Biochemist: The target is an SDR family oxidoreductase from Pseudomonadota: MKHVLRAMRPGGAGGRGGSIIKLSSIAGLVGSPSLTAHCAPKGAVRLMTKAAAIEVAQLGYGVRINSVHPAIIKTYMGTNVVNNLVRVGLAPDEESADAFVQSLHPMGYGQPRDVAAAALHLASPASAWMTGAELVLDGGVTAT

The starting minibinder is: VRITATLFRDPEGELVNLLQLFDPDDGRRYTVVVIDDDDDDDDDDDDDDEDFRRIARRLYRALRRRLERRRRRRQ

Predicted complex (target, then binder):
């Protein structure tokens, strides 16, 4: 992010305004029980992103900075979470792990187009008043 | 409006989708940057890259469709 912000300064090579969108996961918001030792750095990244958004707004960059926090996206990549639950012993096999993880998603798994739609919104004038925001895109996973 | 999209890995190893929008009618330039901030040190880094590439392609298509609808309404 630092290199992108340097390029997007007024008079920089990156142009005259923009939108920076960080794709993260809900693990950065709520912590994952299977990855507890590593969840704290994600919380620090959230605070640094908010500070950067405030700073560039105060410096007149014309740049907004927001993050998107999806739950599981339905692709062959979504199996990494399932496989990790089996590897650490939180589920007996991949089928049971997938059933458990799927049960956490009231609307089922997301798709790449759902993330792209959120990014489109954050890129557009429709979100002109949004900066430093965290857009949860999880089909209700964290709404407990 | 012209749109260009570049996908690259920055010096810190993060995937970046850089889109630049240029409107020749009013001279405005607008930069959209999507950064993949997932921390994954597993051998599956290439698989995470593919998800990001799918999102990047869909964002490009969605932006292009929106700009085309805007252009048709202005005609």
């Amino acid at each position: 992010m630092k290199h992108v912000l340097r390029a997007m300064r007024p008079g920089g090579a990156g142009g005259r305004g923009g939108s920076i969108i960080k794709l993260s996961s809900i693990a950065g918001l709520v912590g994952s029980p299977s990855l507890t030792a590593h969840c704290a750095p994600k919380g620090a990244v959230r605070l640094m992103t908010k500070a950067a958004a405030i700073e560039v707004a105060q410096l007149g960059y014309g740049v907004r900075i927001n993050s998107v926090h999806p739950a599981i996206i339905k692709t062959y990549m979504g199996t990494n979470v399932v496989n990790n639950l089996v590897r650490v012993g939180l589920a007996p096999d991949e089928e049971s792990a997938d059933a458990f993880v799927q049960s956490l998603h009231p609307m089922g798994y997301g798709q790449p187009r759902d993330v792209a739609a959120a990014a489109l919104h954050l890129a557009s004038p429709a979100s002109a008043w949004m900066t430093g925001a965290e857009l949860v895109l999880d089909g209700g996973v964290t709404a407990t | 409006v012209r749109i260009t999209a570049t996908l690259f890995r920055d010096p810190e190893g993060e995937l970046v989708n850089l889109l630049q929008l240029f409107d020749p009618d009013d001279g405005r330039r607008y930069t959209v940057v999507v950064i993949d901030d997932d921390d994954d040190d597993d051998d599956d880094d290439d698989d995470d890259d593919e998800d990001f590439r799918r999102i990047a392609r869909r964002l490009y298509r969605a932006l292009r469709r929106r700009l085309e609808r805007r252009r048709r309404r202005r005609q």

Structural biologist: All structures and binding outcomes here are computed, not measured.

Biochemist: Tell me whether the binder fares better or worse with methionine in place of Val33, valine in place of Ala62 and threonine in place of Arg66.

Structural biologist: Far worse, by prediction. Val33 pairs its backbone with target Ser19 and Ile21 and touches target Val4; the other two positions hardly reach the target. This candidate has no reliable bound arrangement, leaving the cause unclear.

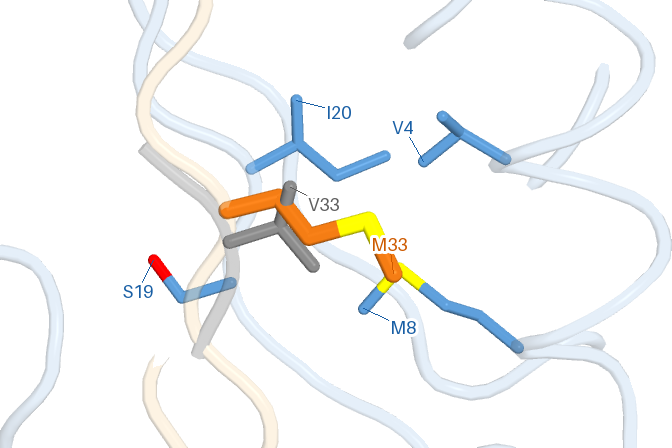
Methionine in place of Val33 near target Val4 and Ser19, with the old side chain gray, the new orange and target residues blue. Dashes in these pictures mark polar contacts in a single prediction; the description keeps to bonds found in a majority of the models.

Biochemist: How does the favourability of binding change with asparagine in place of both Val33 and Asp38, and arginine in place of Asp48?

Structural biologist: It is predicted to rise, making this the running best. Asn33 preserves the strand pairing, Arg48 still lies against target Met77, and Asn38 has no lasting partner. Binder Glu12 and Glu14 gain hydrogen bonds to target Met1's backbone. Reducing charge in a very acidic stretch may help, but no single swap can be credited.

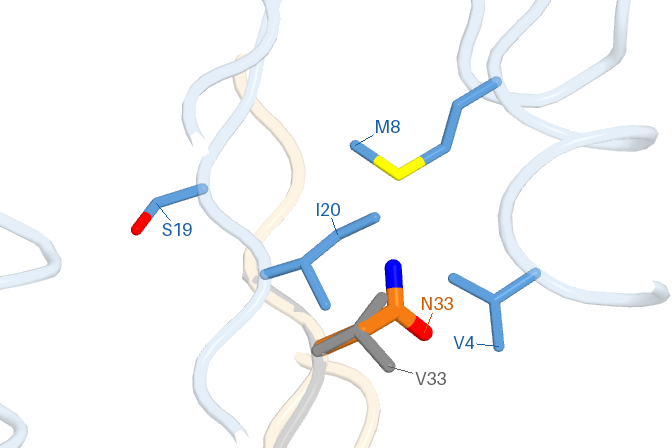
Asparagine in place of Val33, near target Val4 and Ser19.

Biochemist: Is it a better binder with isoleucine in place of Val34, phenylalanine in place of Asp37, glutamate in place of Asp47 and leucine in place of Arg48?

Structural biologist: No, predicted far worse. Val34 fits against target Ile21 and Leu23, and Asp37 forms a salt bridge with target Lys22. The candidate cannot be placed confidently, so its new contacts are unknown.

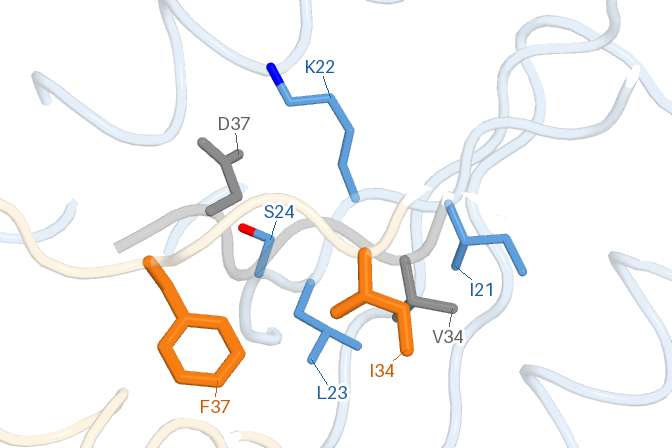
Phenylalanine in place of Asp37 and isoleucine in place of Val34, near target Ile21, Lys22 and Leu23.

Biochemist: Is binding gained or reduced with serine in place of Asp39, asparagine in place of Asp43, lysine in place of Ile55 and tryptophan in place of Arg58?

Structural biologist: Greatly reduced in the model, and the binder shifts. Ile55 nestles among target Leu23, Pro112, Val115 and Ala116, whereas lysine keeps only Leu23. A charge probably suits that nonpolar patch poorly, though the salt bridge from Asp39 to target Lys42 also disappears.

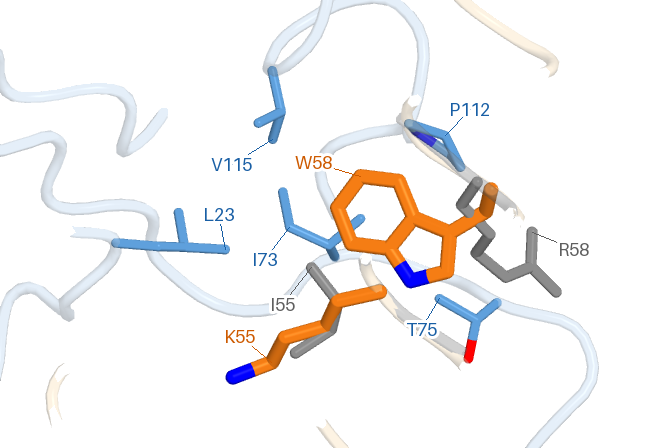
Tryptophan in place of Arg58 and lysine in place of Ile55 near target Leu23 and Pro112, with the old binder overlaid on the new pose.

Biochemist: Give a verdict on leucine in place of Tyr30, methionine in place of Asp37, proline in place of Asp39 and alanine in place of Asp43: tighter, looser or the same?

Structural biologist: Much looser, as computed. Leu30 lacks tyrosine's hydrogen bonds to target Arg64 and Ala123, and the binder's loop gives up salt bridges to target Lys22 and Lys42. These losses may add up.

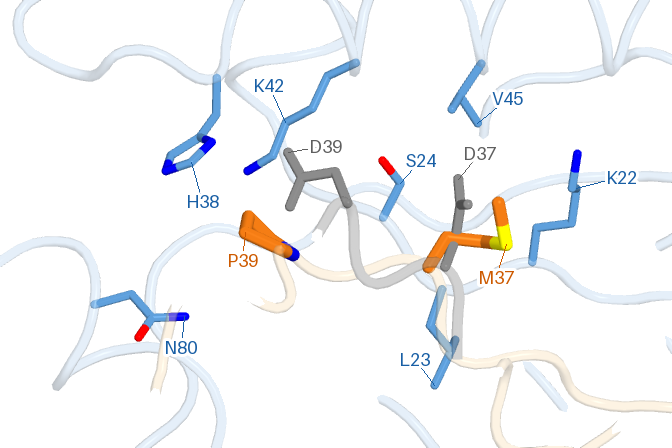
Methionine in place of Asp37 and proline in place of Asp39, near target Lys22 and Lys42.

Biochemist: Is binding better or worse with arginine in place of Glu12, glutamate in place of Gln20, proline in place of Val34 and phenylalanine in place of Ile55?

Structural biologist: Predicted far worse, with no convincing complex. Proline lacks an amide hydrogen and could distort the pairing strand, while phenylalanine might crowd the spot isoleucine fills beside target Val115.

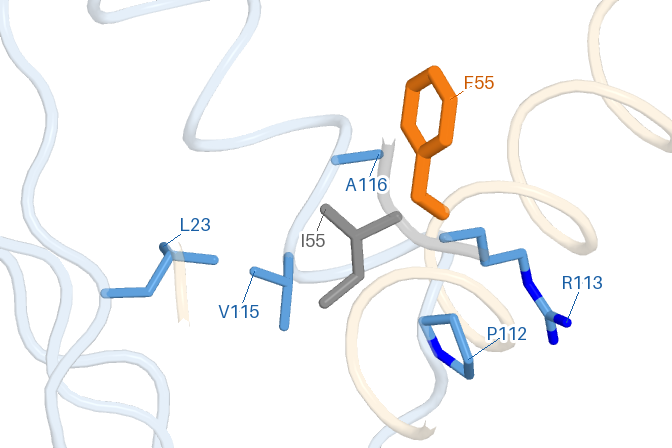
Phenylalanine in place of Ile55, overlaid on the earlier pose near target Leu23 and Val115.

Biochemist: How is favourability affected by asparagine in place of Asp10, isoleucine in place of Asp39, tyrosine in place of Arg48 and valine in place of Leu63?

Structural biologist: It falls sharply in the prediction. In the running best, Asp39, Arg48 and Leu63 meet target Lys42, Met77 and Leu120, respectively. Without a trustworthy new pose, I cannot say which change matters.

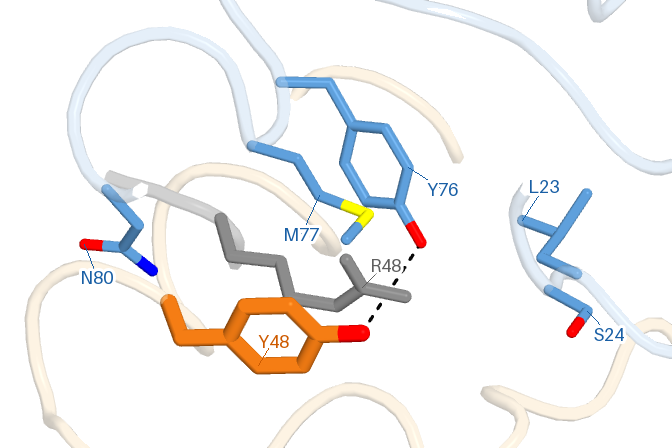
Tyrosine in place of Arg48, near target Tyr76 and Met77.

Biochemist: Is the binder predicted to improve with arginine in place of Glu14, phenylalanine in place of Asp51, glutamate in place of Arg54 and leucine in place of Arg66?

Structural biologist: Yes, predicted better, and all four swaps carry forward. Asp51 hydrogen-bonds to target Thr75; Phe51 instead settles among target Leu23, Ile73, Tyr76, Met77 and Val115. Filling that hydrophobic pocket plausibly helps, although the swap is not isolated. Glu54 still touches target Pro112, while Arg14 and Leu66 make no persistent contact.

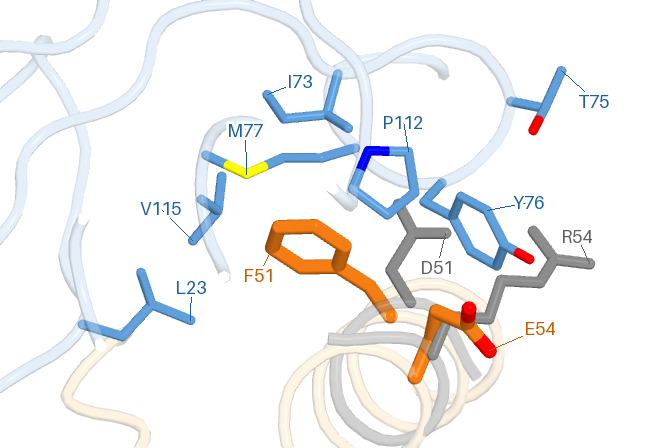
Phenylalanine in place of Asp51 and glutamate in place of Arg54, near target Ile73, Tyr76 and Pro112.

Biochemist: Is binding gained or reduced with glutamate in place of Asp36, methionine in place of both Phe52 and Leu63, and arginine in place of Leu59?

Structural biologist: Predicted binding is greatly reduced, and no dependable pose emerges. Phe52 covers target Leu23, and both leucines meet target Leu120. Arginine would bring charge to that greasy surface, which is one possible cause.

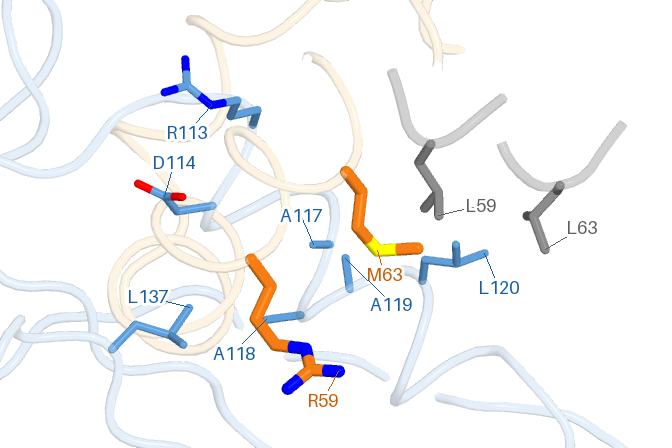
Arginine in place of Leu59 and methionine in place of Leu63, overlaid on the earlier pose near target Ala119 and Leu120.

Biochemist: What is the verdict on asparagine in place of Arg2, glutamine in place of Leu18, alanine in place of Asp47 and histidine in place of Arg58?

Structural biologist: About the same predicted binding, so the running best stays. His58 keeps target Arg113 and Ala116 but loses Pro112, which binder Phe51 picks up. The other positions have little or no target contact either way.

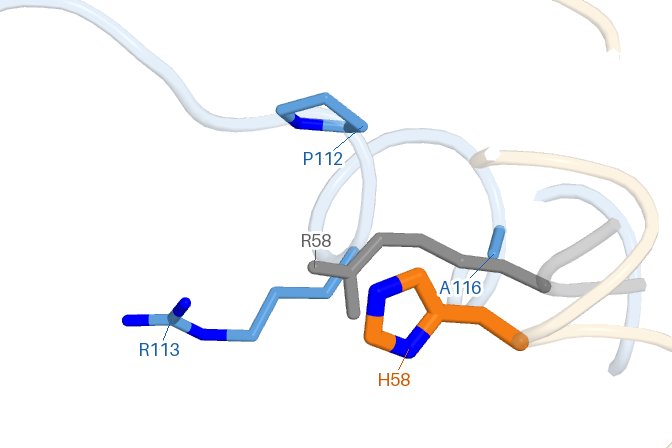
Histidine in place of Arg58, near target Pro112, Arg113 and Ala116.

Biochemist: Tell me how the binder fares with glutamine in place of Tyr30, aspartate in place of Asn38, serine in place of Glu54 and tyrosine in place of Arg58.

Structural biologist: Far worse, in the model. Gln30 loses the hydrogen bonds to target Arg64 and Ala123, and binder Thr31 unpairs from target Gly17. Ser54 and Tyr58 still reach target Pro112. Fraying at the strand's end may contribute.

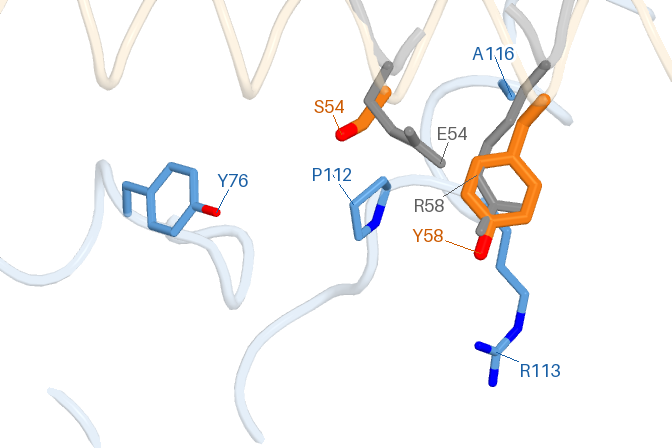
Tyrosine in place of Arg58 and serine in place of Glu54, near target Pro112 and Arg113.

Biochemist: What happens to favourability with aspartate in place of Asn33, methionine in place of Phe51, phenylalanine in place of Leu59 and valine in place of Leu66?

Structural biologist: Computed favourability drops steeply. The swaps remove the ring from the pocket by target Ile73 and add bulk where Leu59 meets target Ala119. Either could hurt, but the new placement is too uncertain to tell.

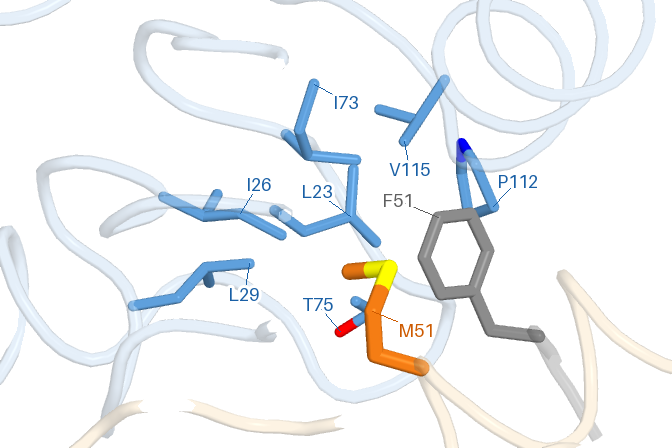
Methionine in place of Phe51, near target Leu23, Ile73 and Val115.

Biochemist: Is it a better binder with serine in place of Asp39, arginine in place of Asp42, and leucine in place of both Glu54 and Arg58?

Structural biologist: No, predicted comparable, and not kept. Arg42 loses aspartate's hydrogen bond to target Asn80, but both leucines maintain contact with target Pro112, suggesting that packing there needs no charge.

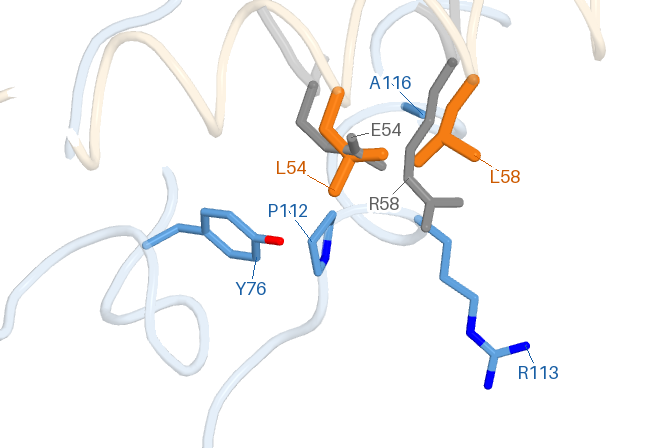
Leucine in place of both Arg58 and Glu54, near target Tyr76 and Pro112.

Biochemist: Is binding gained or reduced with glycine in place of Arg28, serine in place of Glu50, methionine in place of Glu54 and isoleucine in place of Leu66?

Structural biologist: Reduced, by prediction. Ser50 loses glutamate's contact with target Tyr76, while Met54 stays against target Pro112. Glycine might also loosen the binder's strand, though the contacts do not establish that.

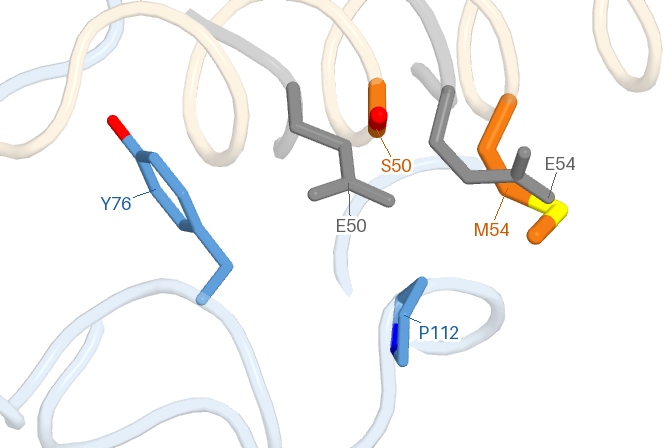
Methionine in place of Glu54 and serine in place of Glu50, near target Tyr76 and Pro112.

Biochemist: Tighter, looser or the same with leucine in place of Arg29, lysine in place of Tyr30, asparagine in place of Val32 and glutamate in place of Arg58?

Structural biologist: Much looser, as modelled. The strand slips out of register: target Ser19 pairs with binder Asn32 and Val34 instead of Thr31 and Asn33. Replacing the nonpolar valine against target Ala123, while losing Tyr30's hydrogen bonds, may allow the slip.

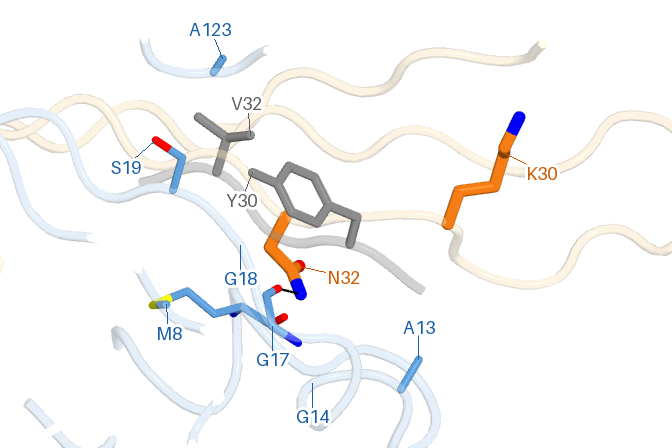
Asparagine in place of Val32 and lysine in place of Tyr30, near target Gly17, Ser19 and Ala123.

Biochemist: Is binding better or worse with serine in place of Arg28, asparagine in place of Tyr30, tyrosine in place of Asp37 and isoleucine in place of Asp47?

Structural biologist: Neither; predicted binding is about equal, so the running best stands. Tyr37 keeps the backbone pairing with target Leu23 and adds contact with target Val45. That may offset Tyr30's lost hydrogen bonds, which evidently are not indispensable.

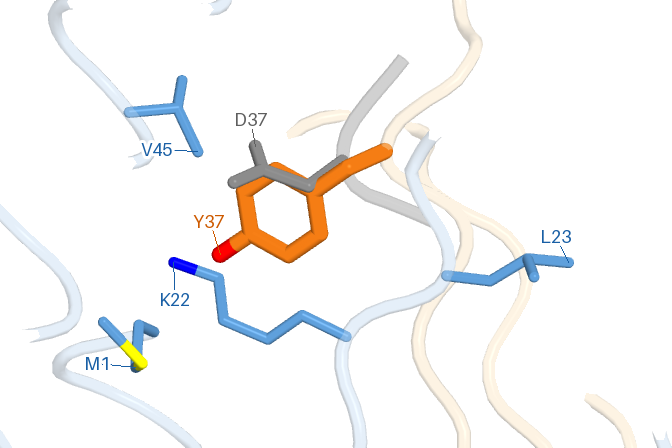
Tyrosine in place of Asp37, near target Lys22, Leu23 and Val45.

Biochemist: How does favourability respond to asparagine in place of Val32, glutamine in place of Arg48, isoleucine in place of Phe52 and leucine in place of Arg58?

Structural biologist: It is predicted to plunge, with no credible docking. Leu58 is tolerated in an earlier candidate, so suspicion falls on losing Val32 against target Ala123, Phe52 against target Leu23, or Arg48's hydrogen bond to that leucine's backbone.

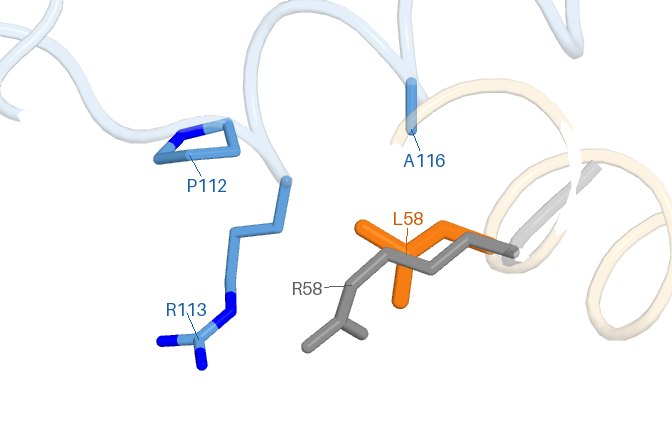
Leucine in place of Arg58, near target Pro112, Arg113 and Ala116.

Biochemist: Is the binder better with glutamate in place of both Asp39 and Asp47, and methionine in place of Glu50?

Structural biologist: No, predicted comparable, so these swaps are dropped. The longer Glu47 gains hydrogen bonds to target Thr79, and Met50 still rests on target Tyr76. Exposed hydrogen bonds compete with water, which may explain the lack of benefit.

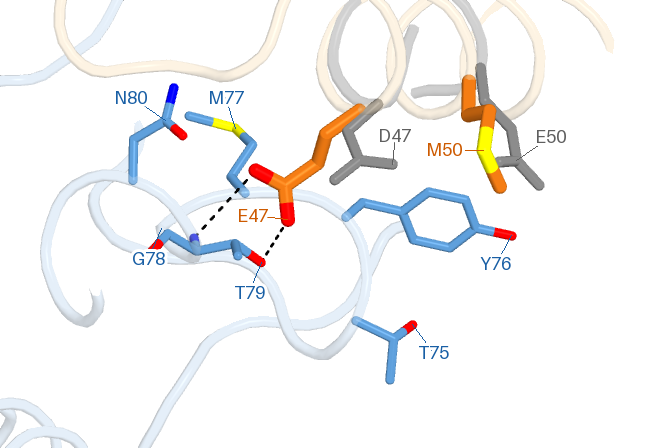
Glutamate in place of Asp47 and methionine in place of Glu50, near target Tyr76 and Thr79.

Biochemist: Which design comes out best overall?

Structural biologist: The one carrying Arg14, Asn33, Asn38, Arg48, Phe51, Glu54 and Leu66, predicted to bind better than the start: VRITATLFRDPEGRLVNLLQLFDPDDGRRYTVNVIDDNDDDDDDDDDRDEFFREIARRLYRALRRLLERRRRRRQ

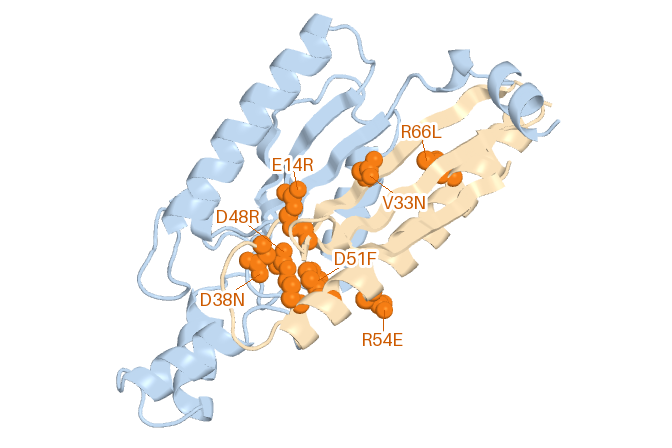
The final complex, with the target pale blue, the binder pale orange and side chains that differ from the start as orange spheres.

Biochemist: What does this target want from a binder?

Structural biologist: The predictions favour a strand whose positions 31, 33, 35 and 37 pair backbones with target Gly17, Ser19, Ile21 and Leu23, with small nonpolar side chains at binder 32 and 34. They also favour a hydrophobic helix face: binder Phe51 in the pocket by target Ile73, Phe52 on target Leu23, Ile55 by target Val115, and Leu59 and Leu63 over target Leu120.

Binder positions 37, 47, 54 and 58 each accept more than one kind of side chain, and extra polar contacts at the rim need not help. Because the swaps come in groups, the cautions are inferences: avoid charge at binder 55 and 59, a polar residue at 32, and proline within the pairing strand.